Redesigning a helical minibinder against a DUF1795 domain from Pragia fontium

The target is a DUF1795 domain-containing protein from Pragia fontium, and the binder is a 63-residue minibinder. Every structure and every ranking described here was computed by a model, none was measured, and whether any of these designs binds is unknown.

Target sequence: MVDYIINEGQFTLPNNIIDRTINNFIFQDTNNNQLNFTVSRDTMQINEELNSFLDKQIKLLQNAIAQYQVLEQKDVTIGADIKAIALYSTWKDSQRNQNIYQRQAVFAVNNQQQLLVFGLTSLQPFDEATDKLWQQWLTSYQPAR

Starting binder sequence: MKVIVENARGTGPITFPFKDDDPRAISGFTLNSLLSTYTMSVLNDDDDDDDDLRPIRIRFVDD

Predicted starting complex, target first:
Amino acid sequence: MVDYIINEGQFTLPNNIIDRTINNFIFQDTNNNQLNFTVSRDTMQINEELNSFLDKQIKLLQNAIAQYQVLEQKDVTIGADIKAIALYSTWKDSQRNQNIYQRQAVFAVNNQQQLLVFGLTSLQPFDEATDKLWQQWLTSYQPAR
Amino acid sequence: MKVIVENARGTGPITFPFKDDDPRAISGFTLNSLLSTYTMSVLNDDDDDDDDLRPIRIRFVDD
């Protein structure tokens, strides 16, 4: 049994639970600036590198999502000194004929096999204000303890 | 298999093809992108007063 903590409290779970939690936050201001902040979790295979993990995910998305395109991929820093890979991508929601823009950052935590993925999604290309929110968010991360 | 992202009523679903038959093969990275697609589509839809953020459901369907 392991303790699991959320903002509202805690509970216990059996050992060997696979945690598929995704945190989904919605920012909506009075000026129609709508942003979606997400945090997801993954586990890499033993000896898998971050770029290999990411390349596999990009290929899967290219096959699953209409007009999925990587606009930029680069190394960035999360928090004080955590090395991450950031993507800037775009795709089309064909059901609503809507372009979607996303920045994602993938980085290892704990024992290098556990990953966090930060995502920020917009219906517009990222402008300076949105990129500032993205950078502030990445800088704000502090590992547990 | 297909991955379907929808509200709890099953209205306005978005369907994504996925080759693998094992739902555990879908990464959090990928689910993040699918969920974001649905979330932003719902937020941008202003055609009714039911446009609240109902609980989101992700279904995995064979074939």
């Amino acid at each position: 049994m392991v303790d699991y903590i959320i903002n509202e409290g805690q509970f216990t779970l059996p050992n060997n639970i696979i945690d598929r939690t995704i945190n989904n936050f919605i920012f909506q201001d009075t000026n129609n600036n709508q942003l979606n902040f997400t945090v997801s979790r993954d586990t890499m295979q033993i000896n898998e590198e971050l770029n290999s993990f990411l390349d596999k995910q990009i290929k899967l998305l290219q096959n699953a999502i209409a007009q999925y395109q990587v606009l930029e991929q680069k190394d960035v820093t999360i928090g004080a000194d955590i090395k991450a890979i950031a993507l800037y991508s775009t795709w089309k929601d064909s059901q609503r004929n809507q372009n979607i823009y996303q920045r994602q950052a993938v980085f290892a935590v704990n024992n290098q096999q556990q990953l966090l993925v930060f995502g920020l999604t917009s219906l517009q290309p990222f402008d300076e204000a949105t990129d500032k929110l993205w950078q502030q968010w990445l800088t704000s991360y502090q590992p547990a303890r | 298999m297909k991955v379907i992202v929808e509200n709890a009523r099953g209205t306005g679903p978005i369907t994504f093809p996925f080759k693998d038959d094992d739902p555990r093969a879908i990464s959090g990275f990928t689910l993040n992108s699918l969920l974001s697609t649905y979330t932003m589509s719902v937020l941008n839809d202003d055609d009714d007063d039911d446009d609240d953020l109902r609980p989101i459901r992700i279904r995995f369907v064979d074939d």

The site poses a mixed chemical problem. Greasy target residues (L54, L61 and I65 on helices, I26, I100 and V117 on strands) lie among polar and charged ones (N24, N36, D42, D93, Q98, Q102, Q104). A binder must bury nonpolar surface while still giving the polar groups partners. In the starting model, one binder helix, roughly residues 28 to 44, crosses the target's strands, with F29 near one end in a greasy pocket and L43 near the other. A binder strand, residues 13 to 18, runs beside the target's helical residues A64 and I65. This starting sequence was the first working design.

1. Step 1 was the substitution L43Y, and it came out behind in the prediction. L43 sat near the end of the binder helix, against the target's I26 and Q34, with its backbone hydrogen-bonded to Q34. The model gave no dependable placement for the tyrosine variant, so its new contacts could not be read. A larger, more polar side chain may simply have suited this spot less well. The working design kept L43.

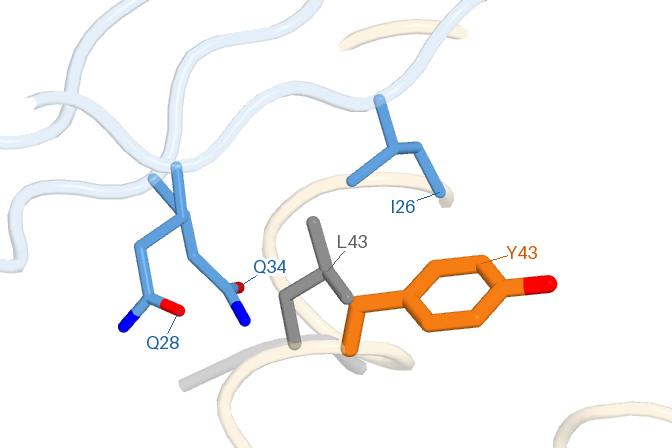
L43Y on the binder, with the old side chain in gray, the new one in orange, and target residues I26, Q28 and Q34 in blue. These views use one predicted model apiece and draw its polar contacts as dashes; only those that persist from model to model count as bonds in the text.

2. Step 2 was S36V, in the middle of the helix, and the prediction placed it behind. S36 had hydrogen-bonded to the target's N36, Q102 and T121, and also touched T121. Valine is similar in size but cannot hydrogen-bond through its side chain, which probably left those polar neighbors short of a partner. No reliable pose emerged to confirm this. S36 stayed.

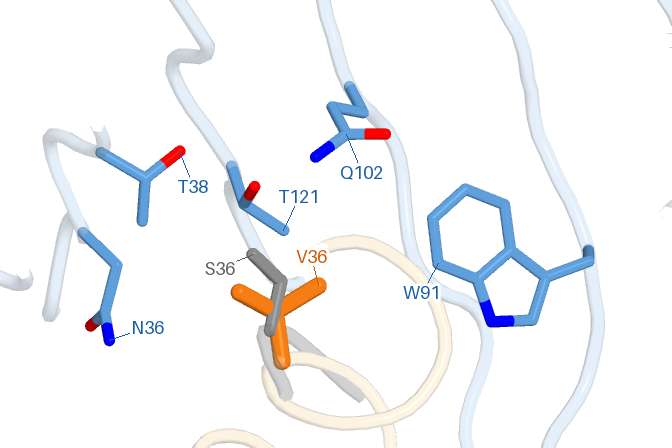
S36V on the binder, beside target residues N36, T38, W91, Q102 and T121.

3. Step 3 was L34P, also within the helix, and it came out far behind in the prediction. L34 had rested against the target's I65. Proline fits poorly inside a helix, so the likely damage was to the binder's own shape as well as to that contact, although the variant's pose was too uncertain to show it. L34 was retained.

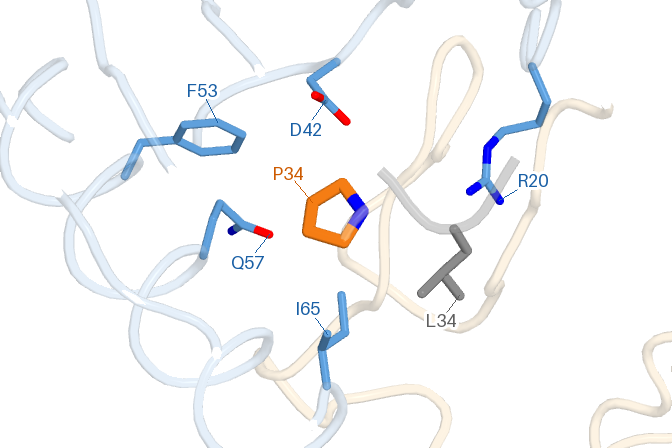
L34P on the binder, with the variant laid onto the earlier design's pose, near target residues R20, D42, F53, Q57 and I65.

4. Step 4 was L53M, in a loop at the edge of the interface, and the prediction called it level. L53 had touched the target's I26; M53 held no lasting contact with the target. Since losing that touch cost nothing visible, it probably contributed little. The substitution was not carried forward.

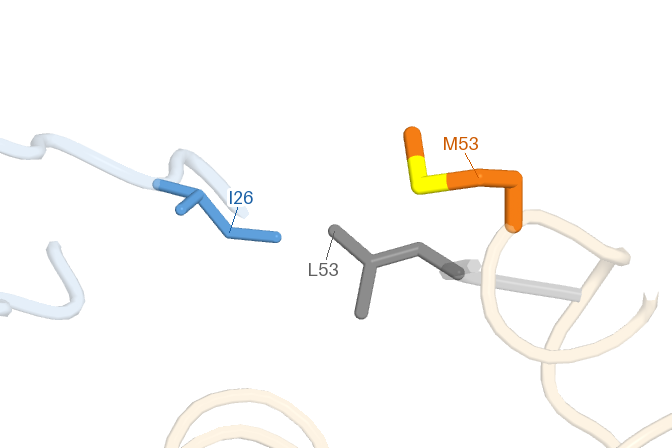
L53M on the binder, near target residue I26.

5. Step 5 was N44A, at the end of the helix, and it came out ahead in the prediction. N44 had hydrogen-bonded to the target's Q98 and packed against L123. A44 gave up the hydrogen bond but lay against both residues. A small nonpolar side chain may suit the neighborhood of L123 better than an amide does. A44 entered the working design.

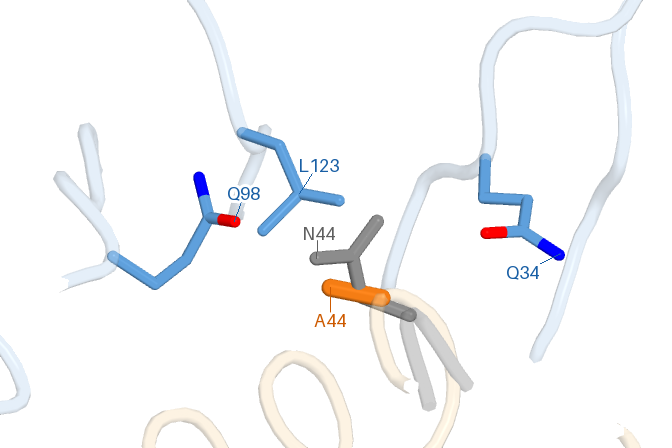
N44A on the binder, with target residues Q34, Q98 and L123.

6. Step 6 paired S33N with A44N, and the pair came out behind in the prediction. S33 had hydrogen-bonded to the target's Q102 and Q104 while touching L61. N33 lost both hydrogen bonds, touching L61 and W91 instead. N44 regained its bond to Q98. Reversing the gain of step 5 probably hurt, but the share owed to N33 cannot be separated. Both S33 and A44 remained.

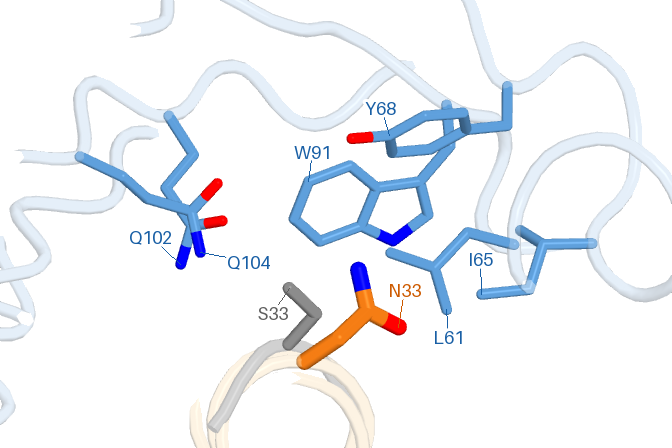
S33N on the binder, among target residues L61, I65, Y68, W91, Q102 and Q104.

7. Step 7 was S36G, and the prediction put it far behind. The serine being replaced still bonded to the target's N36, Q102 and T121. Glycine has no side chain with which to bond or pack there, a plausible reason for the large drop, though the model settled on no trustworthy pose. S36 stayed in place.

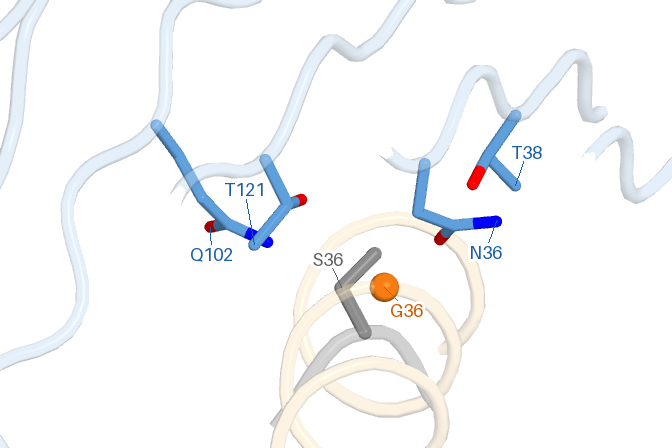
S36G on the binder, facing target residues N36, T38, Q102 and T121.

8. Step 8 was L35K, and it came out far behind in the prediction. L35 had lain on the helix against the target's I22 and N24. Lysine would bring a positive charge to a spot where leucine had been touching nonpolar I22, which probably carried a cost. The pose was again too uncertain to show where the lysine went. The working design held on to L35.

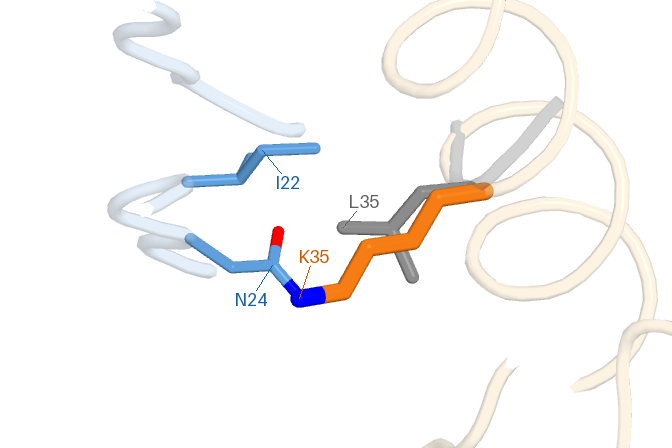
L35K on the binder, near target residues I22 and N24.

9. Step 9 was T39V, and it came out ahead in the prediction. T39 had hydrogen-bonded to the target's N24 and packed against I26 and N36. V39 lost the bond but kept both packing contacts. The nonpolar side chain probably sits more comfortably against I26, by enough to outweigh the lost bond. V39 was carried forward.

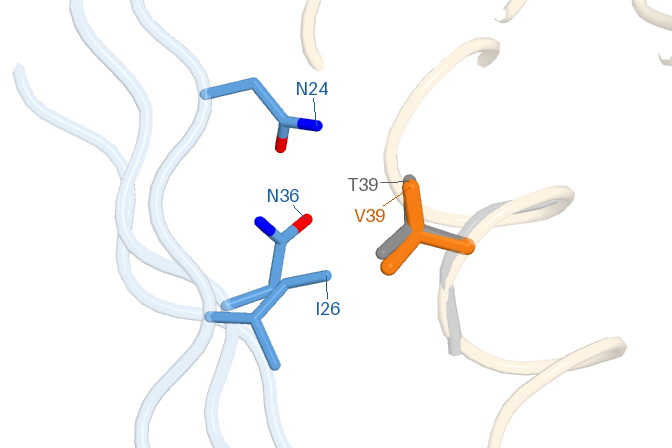
T39V on the binder, beside target residues N24, I26 and N36.

10. Step 10 joined S33T to T37H, and together they came out ahead in the prediction. T33 kept every contact S33 had made: packing on the target's L61 and W91, and hydrogen bonds to Q102 and Q104. T37 had bonded to W91 and touched I100; H37 kept these and added packing on W91 and both packing and a hydrogen bond to D93. A polar aromatic ring plausibly suits a tryptophan beside an acid, but the two substitutions were never tested apart. Both joined the working design.

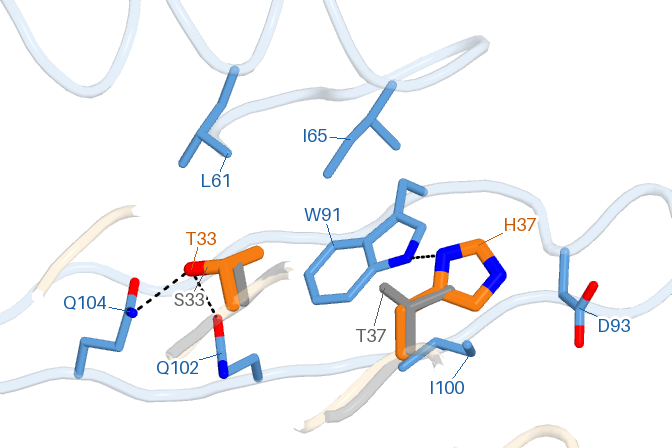
S33T and T37H on the binder, with target residues L61, I65, W91, D93, I100, Q102 and Q104.

11. Step 11 combined P17D with L43Y, and the pair came out behind in the prediction. P17, on the binder strand, had packed against the target's A64, and D17 made only faint contact there. Y43 likewise had just a slight hold on Q34, where L43 had packed. A negative charge beside alanine is an unpromising exchange, yet L43Y had already fallen behind alone in step 1, so the blame cannot be divided. Neither change was kept.

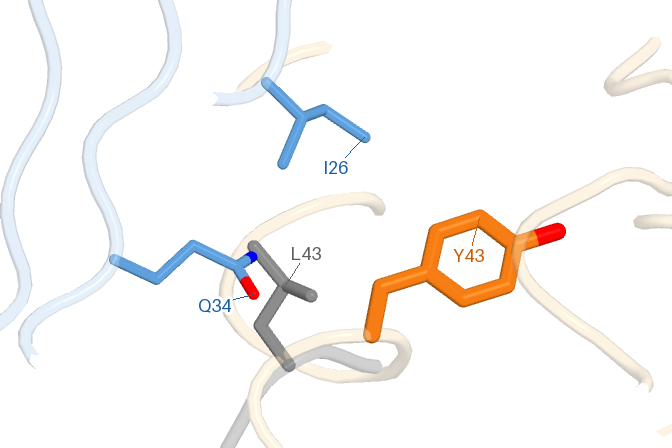
L43Y on the binder, near target residues I26 and Q34.

12. Step 12 was F29E, at the start of the helix, and the prediction placed it behind. F29 had filled a pocket formed by the target's F53, L54, Q57, L61, Q104 and V117. E29 kept its backbone hydrogen bond to D42 and gained a side-chain bond to Q104, but lost F53, L54 and L61. A charged group is probably a poor replacement for an aromatic ring among such greasy residues. F29 remained.

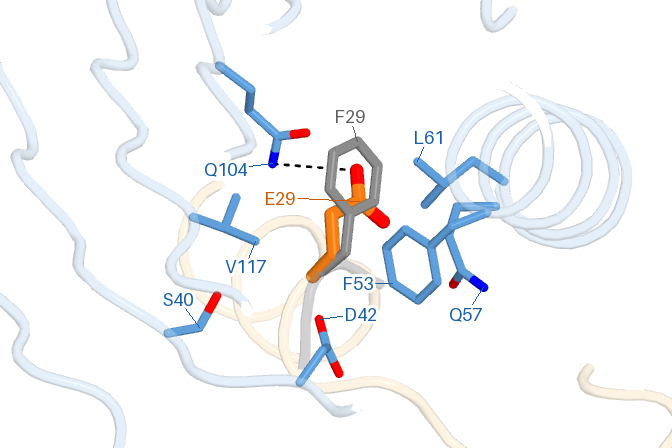
F29E on the binder, among target residues S40, D42, F53, Q57, L61, Q104 and V117.

13. Step 13 was L35V, and it came out level in the prediction. L35 had packed on the target's N24; the shorter V35 only grazed I22 and N24. Valine is still nonpolar, which may be why the thinner contact did no visible harm. L35 was kept.

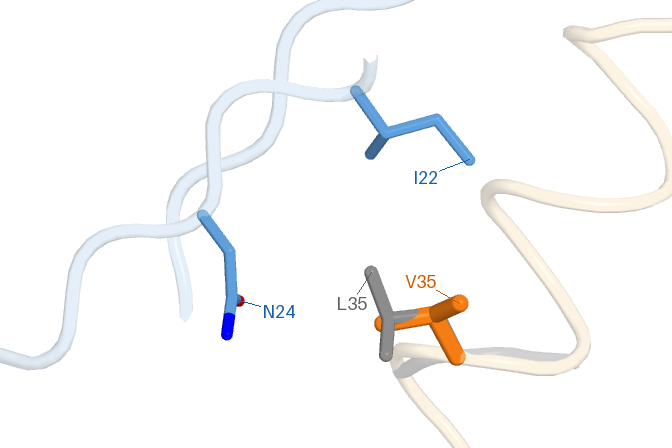
L35V on the binder, with target residues I22 and N24.

14. Step 14 tested S36G on the updated working design, and it came out far behind in the prediction. Here S36 bonded to the target's N36 and T121 and packed on T121. This time the contacts could be read: G36 formed no hydrogen bond and only brushed N36, T38, Q102 and T121. The missing side chain is the likeliest cause. S36 was retained.

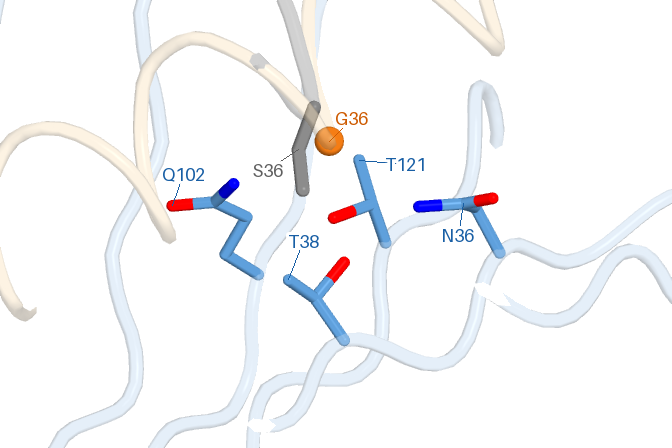
S36G on the binder in the updated design, facing target residues N36, T38, Q102 and T121.

15. Step 15 brought together G12Q, P13K and T30I, and the trio came out ahead in the prediction. T30, early in the helix, had bonded to the target's Q57; I30 instead packed on L60 and L61. K13 made a backbone hydrogen bond to Q95, where P13 had made slight contact, and Q12 lightly touched Q95 and R96. Nonpolar isoleucine suits the two leucines, but no test showed which substitution mattered most. All three were carried forward.

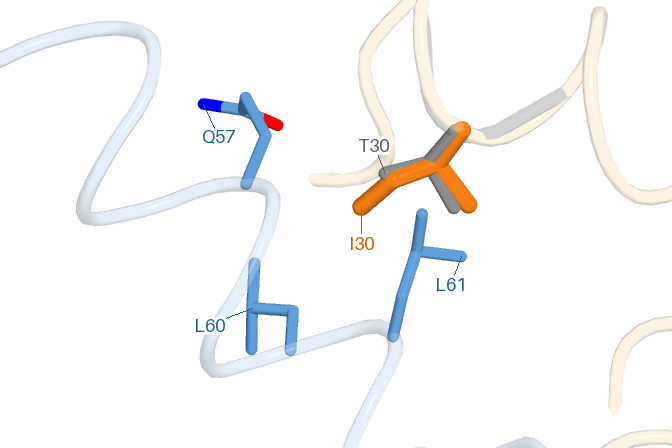
T30I on the binder, near target residues Q57, L60 and L61.

16. Step 16 was L43Y alone on this newer design, and it came out behind in the prediction. L43 had packed on the target's Q34; Y43 packed on I26 instead. Elsewhere, K13 lost its backbone bond to Q95 and H37 its bond to D93. The local exchange does not explain the result, though tyrosine's greater bulk may have disturbed the fit. L43 stayed.

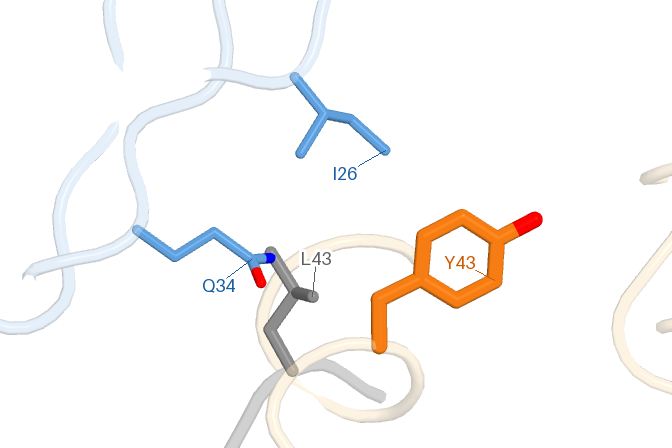
L43Y on the binder in the newer design, with target residues I26 and Q34.

17. Step 17 grouped A25E, L35V and L43Y, and the group came out behind in the prediction. Position 25, in a loop, had no lasting target contact before or after. V35 touched I22, N24 and N36 only weakly, where L35 had packed on I22 and N24. Y43 packed on both I26 and Q34, so its own contacts do not account for the deficit. L35V had been level alone and L43Y behind, which casts suspicion on Y43 without proving it. None of the three was adopted.

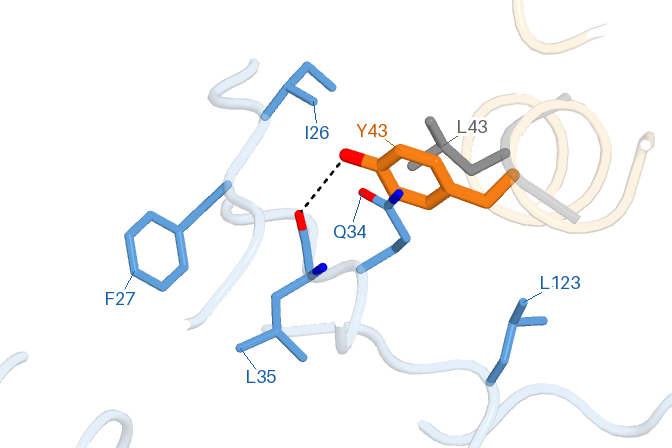
L43Y on the binder, among target residues I26, F27, Q34, L35 and L123.

The best design overall was the one reached in step 15. It carries G12Q, P13K, T30I, S33T, T37H, T39V and N44A, and came out far ahead of the starting sequence in the prediction.

Final binder sequence: MKVIVENARGTQKITFPFKDDDPRAISGFILNTLLSHYVMSVLADDDDDDDDLRPIRIRFVDD

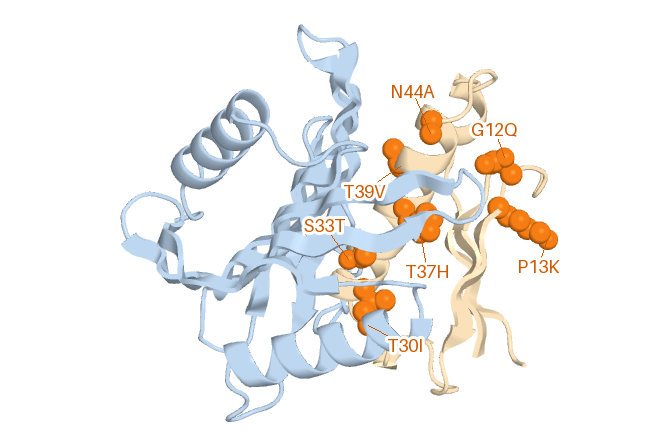
The whole final complex, with the target in pale blue, the binder in pale orange, and the side chains that differ from the start as orange spheres.

What this target wants from a binder, as far as the predictions favor anything, is a helix that matches greasy with greasy and reserves polar groups for the places that use them. At position 29, they favor phenylalanine in the pocket around L54, L61 and V117, over a charged glutamate. At 36, they favor a small side chain that can hydrogen-bond to N36 and T121: valine fell behind, and glycine fell far behind twice. Position 35 wants a nonpolar residue near I22; leucine and valine were level alone, while lysine was far behind. Position 34 should keep its leucine, or at least avoid proline.

Not every hydrogen bond was worth keeping. Valine at 39, against I26, and alanine at 44, near L123, each came out ahead alone despite losing one. At 43, leucine is the safer choice, since tyrosine fell behind both times it was tried alone, for reasons the contacts leave open.

Other lessons are shared ones. Threonine at 33 with histidine at 37 was favored as a pair near W91, D93, Q102 and Q104, and isoleucine at 30 was favored alongside changes at 12 and 13. Aspartate at 17, beside A64, looks unwise but was never tested alone. Position 53, at the edge, tolerated methionine. The chief things to avoid are charge in the greasy patches and the loss of the serine at 36.